# An antibody Fv against a PEBP family protein

The target is a PEBP family protein from Candidatus Berkelbacteria.

Target sequence: MKLVSSDFQNNGELPAKFTCDGEGIWPNLQWSEFPAETKSFTFYLYDPDAPSGNFIHWFLINIPKEIVEIKSDEKPTCDELSNSSGKVGWYPPCPPSGKHRYVFEIFALSVEKLNISEIKNKTDLSSYILDSAQIIGLYQRK

Starting Fv, numbered sequentially along each chain: VH: DVQLKQSGPGLVQPSQSLSITCTVSGFSITVADFHWVRQSPGKGLEWLGVIWYQDKKLYNAAFISRLTISKDNSKSQVFFKMNSLQANDTGIYYCGRASPGFIKLYWGQGTSVTVSS VL: DIQMTQTTSSLSASLGDRVTISCRASQDINDFLNWYQQKPDGTVKLLIYYANFLESGVPSRFSGSGSGTDYSLTISNLEQEDIATYFCQQDYGDSLTFGGGTKLEIK

Computed backbone of the complex, before any changes:
């Protein structure tokens, strides 16, 4: 499985456009080379370098198997779960200090639909995961 | 260069409705949240409500019975409607754009509203 | 709701002065605090976000500081165009709340 972006390279700099220092929108993302038995996707964006530990910026479940991209100008077809601020949906990268890793992950799942009330963390997915991929953007505020 | 341009009436009669349109250029409204804030002589800045990019709404409890926020993505417009205006609703009404989850506001020019007695 | 307090409602200073405007939150807001300038014509402009980050295009004589419940906006080398009312705003909660404002006059 592969995950790429037209906006940044893996371990490259995440443009300020996709952060609290810019427009604060999500980047374009595309995935491919997933198992044929895939029934749905889960997307997970987190910051392992946050002071509080792993800060969840975006958590999407029940992405239909036909959807293989997230466009930066379109709300994705999915169910959105809470980010670590306690709100549902996207929270832009906004590191308080230093350079942080923003880990974008895609999971190919063996089930078509997850129950929203049963999923709190990506570890709740472990029995359904067929394959996964990630891309990492680096960002430091000025 | 994101711009928020507001339109709507400046003078409203008591018990009538106020409608304001916020037209957004240079940015897709489908990926942002939009807040409404007013400024009145007696109360300063007052948050009225938000429409999130998912189309969910949250209203200030004091206004929920008479306030509607909506948007039209195809026209790049956000709408504010408040019913049953009274003299103490006189003030300047602003739309504000925010990134989802991180609420630093970029303001429209404001709409000055006078409710005559 | 998180209450935001600006105890100084108006402030007079001379051109070239350094002024500091204070803002206090009713609880820890974890640096989720923004500063706005409102000109006499009613236009509102973002100055500082996330307590101490300068918005693009804002003069470097503006700076933000503080943490927890106590925050400040500092204007060094005061200029005529800085005649305005200054508001703090928290973005920690779902609803926004604003300070009462500090009107700055040059004298």
């Amino acid at each position: 499985m592969k995950l790429v972006s037209s906006d940044f390279q893996n371990n490259g700099e995440l443009p300020a456009k996709f952060t609290c220092d810019g427009e604060g929108i999500w980047p374009n993302l595309q995935w491919s080379e997933f198992p044929a038995e895939t029934k749905s996707f889960t997307f997970y964006l987190y910051d392992p370098d946050a002071p509080s530990g792993n800060f969840i910026h975006w958590f999407l479940i029940n992405i239909p198997k036909e959807i293989v991209e997230i466009k930066s100008d379109e709300k994705p077809t999915c169910d959105e779960l809470s980010n670590s601020s306690g709100k549902v949906g996207w929270y832009p990268p906004c590191p308080p200090s230093g350079k942080h890793r923003y880990v974008f992950e895609i999971f190919a799942l063996s089930v078509e639909k997850l129950n929203i009330s049963e999923i709190k963390n990506k570890t709740d997915l472990s029995s359904y995961i067929l394959d996964s991929a990630q891309i990492i953007g680096l960002y430091q505020r000025k | 260069d994101v711009q928020l341009k507001q339109s709507g009436p400046g003078l409203v009669q008591p018990s009538q409705s106020l409608s304001i349109t916020c037209t957004v250029s240079g940015f897709s409204i489908t990926v942002a949240d939009f807040h409404w804030v007013r400024q009145s002589p007696g109360k300063g800045l007052e948050w009225l409500g938000v429409i999130w990019y998912q189309d969910k709404k949250l209203y200030n409890a004091a206004f929920i019975s008479r306030l509607t926020i909506s948007k039209d993505n195809s026209k790049s417009q956000v709408f504010f409607k408040m019913n049953s205006l009274q003299a103490n609703d006189t003030g300047i009404y602003y739309c504000g754009r925010a990134s989802p989850g991180f609420i630093k506001l970029y303001w429209g020019q404001g709409t000055s509203v006078t409710v005559s007695s | 709701d998180i209450q935001m307090t600006q105890t100084t409602s108006s402030l007079s200073a001379s051109l070239g002065d350094r002024v500091t405007i204070s803002c206090r939150a009713s609880q820890d807001i974890n640096d989720f605090l923004n500063w706005y300038q409102q000109k006499p014509d009613g236009t509102v402009k973002l100055l500082i976000y996330y307590a101490n980050f300068l918005e693009s295009g804002v003069p470097s004589r503006f700076s933000g500081s503080g943490s927890g419940t106590d925050y400040s906006l500092t204007i060094s080398n005061l200029e005529q165009e800085d005649i305005a009312t200054y508001f703090c705003q928290q973005d920690y909660g779902d609803s926004l709340t604003f300070g009462g404002g500090t009107k700055l006059e040059i004298k």

All structures here are models, and the effects on binding are computed estimates that no experiment has tested.

## The heavy-chain loops and CDR-L2 region

H:Y53->R, in CDR-H2, is predicted to destabilize the complex severely. (H: and L: mark the binder's heavy and light chains; unprefixed residues are the target's.) The tyrosine lies against W26, K75 and E80, and hydrogen-bonds to E80 and the W90 backbone. Arginine could in principle pair with E80, but the mutant cannot be placed reliably on the target, which suggests that charge is no substitute for the ring. The starting design remains the baseline.

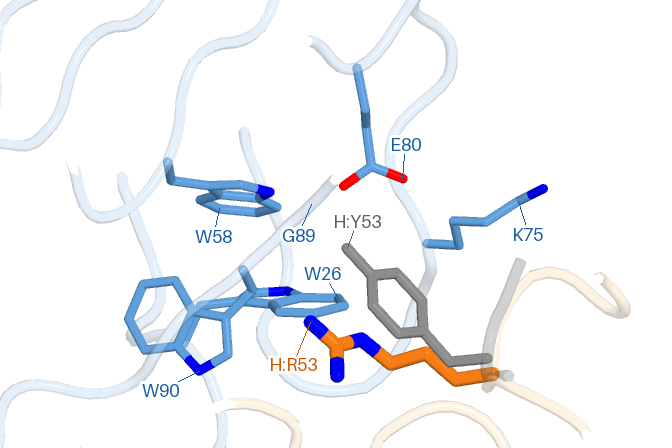
H:Y53->R overlaid on the baseline pose near W26, K75, E80 and W90, with the old side chain gray, the new one orange and target residues blue. Only one of the repeated predictions is pictured each time, with dashes for its possible hydrogen bonds; the description keeps to bonds found in a majority of the models.

H:S99->E, in CDR-H3, is predicted to be highly damaging. Serine sits against G24 and hydrogen-bonds to the E23 backbone. The model finds no dependable pose with glutamate, perhaps because a longer, acidic side chain fits poorly beside a loop that already carries D21 and E23.

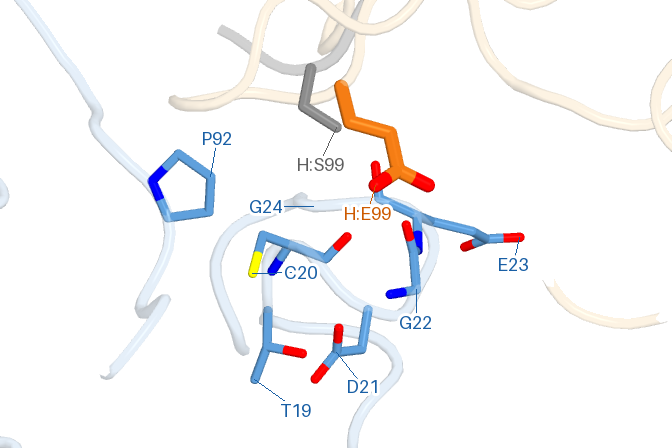
H:S99->E overlaid on the baseline pose, beside the target stretch from T19 to G24.

Together, H:T30->P, H:G101->D, H:F102->L and L:Y49->N are predicted to weaken binding sharply. In the baseline, H:T30 hydrogen-bonds to the D73 backbone, H:G101 grazes W90 and Y91, H:F102 rests on C20, P92 and C94, and L:Y49 hydrogen-bonds to D21. The mutant's placement is uncertain, and no single change can be blamed.

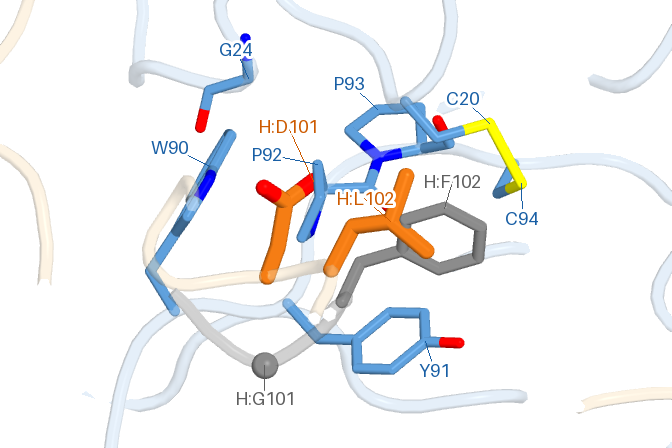
H:F102->L and H:G101->D overlaid on the baseline pose, near C20, W90, Y91, P92 and C94.

H:T30->R, in CDR-H1, is predicted to improve binding. The hydrogen bond to the D73 backbone gives way to packing against E74. A long, positive side chain plausibly suits this acidic patch, although no salt bridge appears. This mutant becomes the baseline.

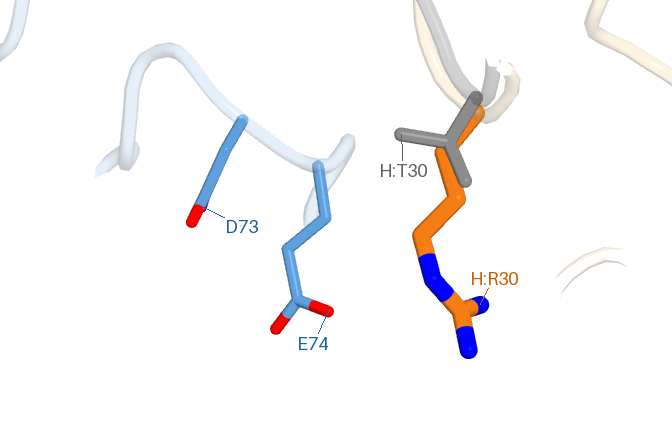
H:T30->R beside D73 and E74.

The combination of H:F27->Y, H:R30->Y, H:F102->I and L:F53->M is predicted to impair binding greatly. It alters the side chains that meet E23 and I25 (H:F27), E74 (H:R30), the C20, P92 and C94 patch (H:F102) and R141 (L:F53). No convincing complex emerges. Losing the aromatic rings at H:102 and L:53 may matter, but the changes cannot be separated, and none is kept.

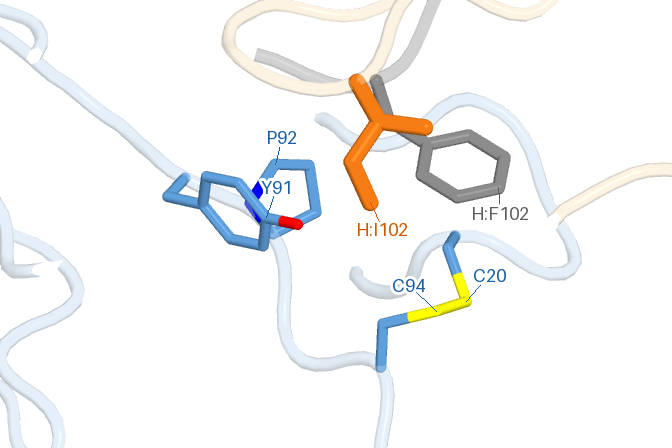
H:F102->I near C20, Y91, P92 and C94.

## The light chain near Y91 and K87

L:F32->L, in CDR-L1, is predicted to stabilize the complex. Both residues only brush Y91 in this background, so the local contact explains little. Elsewhere, L:Y50 comes to rest on C94, while L:D94 loses a salt bridge with K87. The smaller side chain may let its neighbors settle differently. The leucine is carried forward.

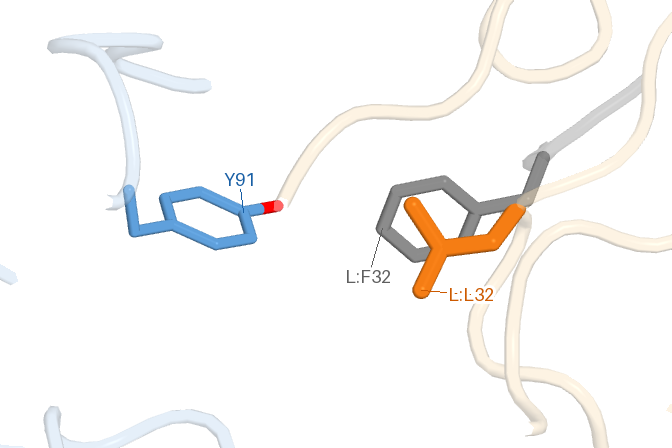
L:F32->L next to Y91.

L:D94->E, in CDR-L3, is predicted to be tolerated, with no clear gain. Aspartate now has only marginal contact with K87, and glutamate makes no lasting contact with the target. A longer acid does not restore the salt bridge, and the baseline keeps aspartate.

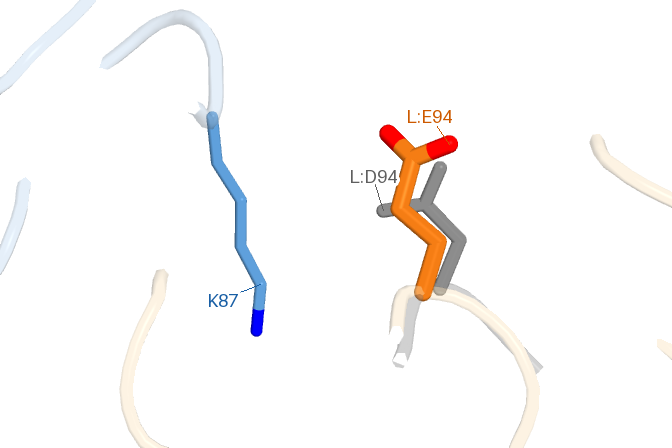
L:D94->E near K87.

## The patches around W26, C20 and D21

Tried on the updated baseline, H:Y53->R is predicted to be very damaging here too. The tyrosine it removes still touches W26, K75, E80 and W90, and the mutant again lacks a trustworthy pose. The changes adopted at H:30 and L:32 do not compensate.

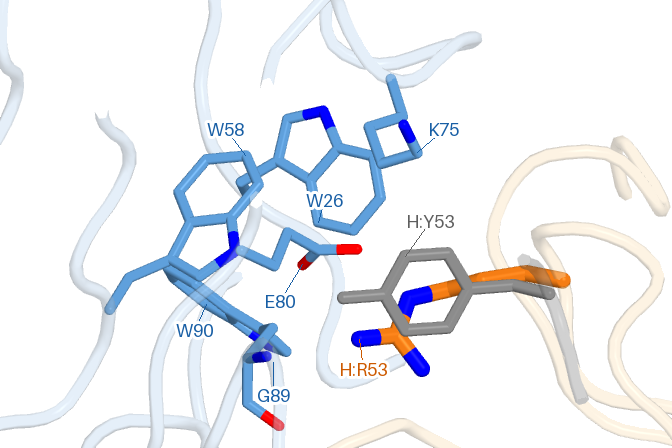
H:Y53->R overlaid on the baseline pose among W26, W58, K75, E80 and W90.

H:Y53->F, H:Q54->N, H:S99->Q and L:Y92->Q are jointly predicted to destabilize the complex by a wide margin. Phenylalanine keeps the ring at H:53 but lacks the hydroxyl for hydrogen bonding. The other changes shorten an amide bonded to E80, enlarge the residue against G24, and replace a tyrosine that skims K87. The model cannot dock this mutant with confidence, and the cause may lie with any of these changes.

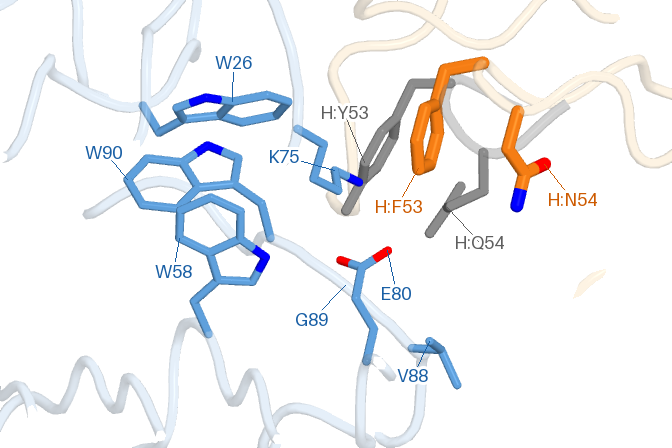
H:Y53->F and H:Q54->N near W26, K75, E80, V88 and W90.

H:F102->Y alone is predicted to weaken binding. The CDR-H3 phenylalanine covers C20, P92 and C94, whereas tyrosine keeps C20 and P92 but loses C94. The added hydroxyl probably suits this nonpolar patch poorly, so phenylalanine stays.

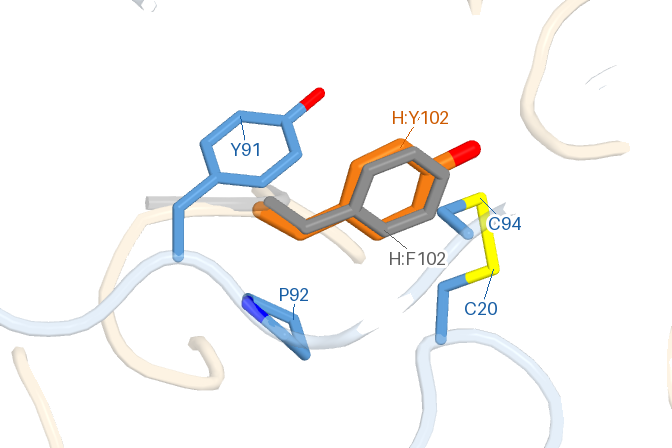
H:F102->Y with C20, Y91, P92 and C94.

A large loss of binding is predicted for L:Y49->V, a framework change just before CDR-L2. Tyrosine hydrogen-bonds to D21, while valine, short and without a donor on its side chain, holds no steady contact with the target. This framework position appears to be a working part of the binding site.

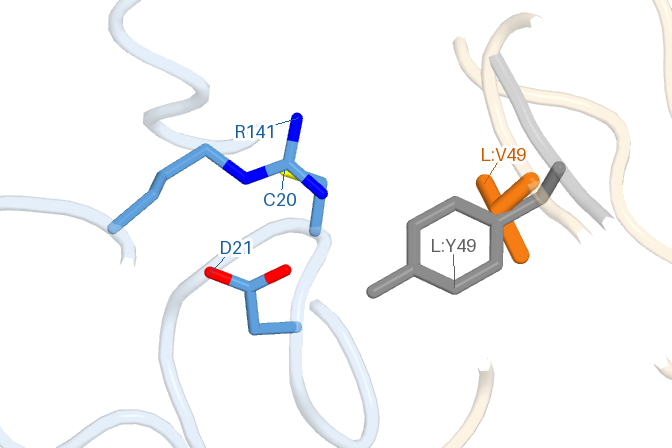
L:Y49->V near C20, D21 and R141.

H:Y53->L is predicted to impair binding severely. Leucine offers nonpolar bulk, but neither a flat face for W26 nor a hydroxyl for E80 and the W90 backbone, and the pose becomes unreliable. Taken with arginine, this suggests that the site needs tyrosine's combination of shape and hydrogen bonding. The baseline is unchanged.

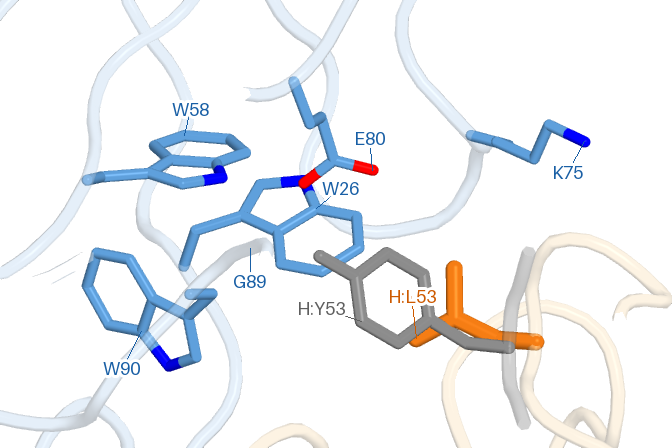
H:Y53->L among W26, W58, K75, E80 and W90.

## CDR-L3 and CDR-L1

L:D94->L is predicted to strengthen binding. Where aspartate hardly reaches K87, leucine packs against it, presumably along the lysine's hydrocarbon stem. L:D91 also gains a salt bridge with K87, and H:F102 gains contact with Y91. Since glutamate brought no benefit, L:94 seems better used for packing, with another residue supplying the negative charge. The change joins the baseline.

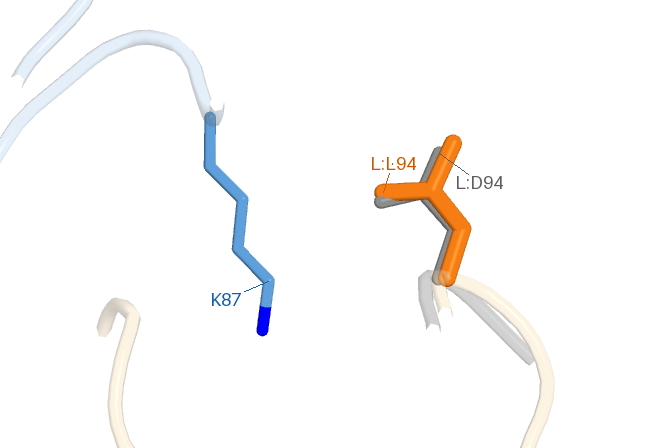
L:D94->L beside K87.

L:D31->N is predicted to leave binding about the same. Neither side chain engages the target consistently, which fits the small consequence of removing this CDR-L1 charge. Aspartate is retained.

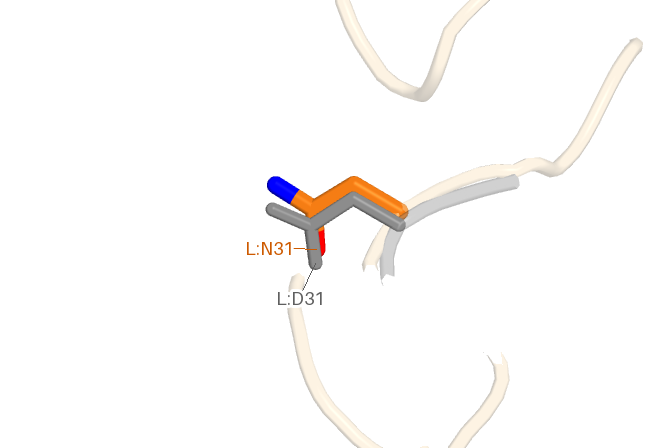
L:D31->N, with no target residue close enough to be drawn.

## The surface from V88 to E23

As a set, H:Q54->N, H:K56->L, H:I103->T and L:N30->F are predicted to be advantageous. In CDR-H2, asparagine preserves glutamine's hydrogen bonds to E80 and the V88 backbone and adds packing against K75. H:L56 meets V88, a natural nonpolar partner, where lysine had no stable contact. H:103 in CDR-H3 only grazes K87 before and after, and L:30 in CDR-L1 stays out of steady contact.

Nearby, H:Y53 gains a hydrogen bond to W58 and packing on W90, while H:V31 loses contact with E74 and H:S99 with G24. The new contacts center on CDR-H2, but no change is isolated, and H:Q54->N also belonged to an earlier set predicted to be damaging. All of these changes enter the baseline.

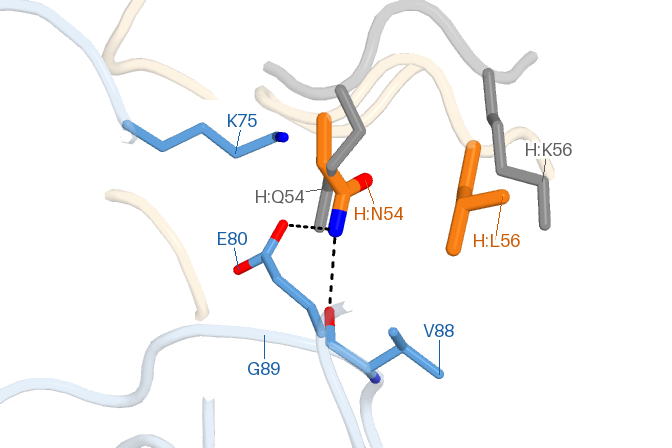
H:Q54->N and H:K56->L near K75, E80, V88 and G89.

H:P100->V, in CDR-H3, is predicted to destabilize the complex strongly. Proline nestles against G24, I25, W26 and W90. Valine keeps the tryptophans but loses G24 and I25, and a new hydrogen bond from H:T103 to K87 does not make up for it. Proline's ring probably both fits this surface and holds the loop in shape, and it stays.

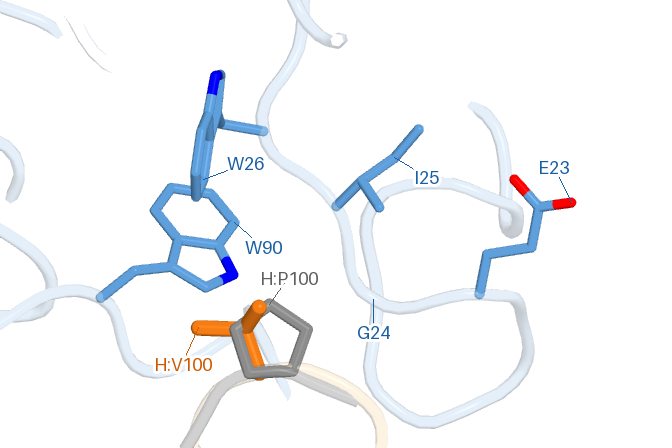
H:P100->V with E23, G24, I25, W26 and W90.

H:F27->N, in CDR-H1, is predicted to be roughly neutral. Packing against E23 is exchanged for a hydrogen bond to the same residue, apparently an even trade. The baseline keeps phenylalanine.

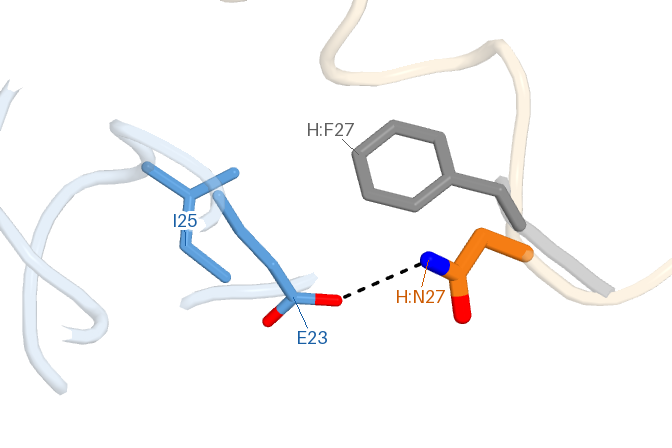
H:F27->N beside E23 and I25.

## The interface as a whole

The best design carries H:T30->R, H:Q54->N, H:K56->L, H:I103->T, L:N30->F, L:F32->L and L:D94->L. It is predicted to bind far better than the starting Fv, and its interface is modeled with confidence.

Final Fv: VH: DVQLKQSGPGLVQPSQSLSITCTVSGFSIRVADFHWVRQSPGKGLEWLGVIWYNDLKLYNAAFISRLTISKDNSKSQVFFKMNSLQANDTGIYYCGRASPGFTKLYWGQGTSVTVSS VL: DIQMTQTTSSLSASLGDRVTISCRASQDIFDLLNWYQQKPDGTVKLLIYYANFLESGVPSRFSGSGSGTDYSLTISNLEQEDIATYFCQQDYGLSLTFGGGTKLEIK

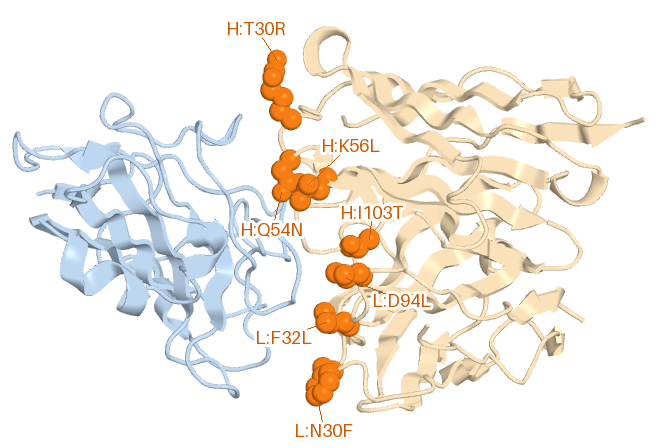
The whole final complex, with the target pale blue, the binder pale orange and the side chains that differ from the start as orange spheres.

The predictions favor a core of closely fitted rings. Tyrosine at H:53 packs on W26 and W90 while hydrogen-bonding to W58, E80 and the W90 backbone. Proline at H:100 fits against G24, I25, W26 and W90, and phenylalanine at H:102 covers C20, P92 and C94. The target's acidic loop is best met by a small serine at H:99, bonded to the E23 backbone, and a tyrosine at L:49 that reaches D21.

Around this core, the models favor leucine at L:94 against K87, with L:D91 providing the salt bridge, and leucine over phenylalanine at L:32. Arginine is preferred to threonine at H:30, although its E74 contact does not persist in the final model. An amide at H:54 for E80 and leucine at H:56 for V88 fit well, with support only as part of a set. H:27 and L:31 accept asparagine.

The predictions argue against arginine or leucine at H:53, glutamate at H:99, valine at H:100 or L:49, and even an added hydroxyl at H:102. The predicted gains come from the edges of the site, with the core left intact.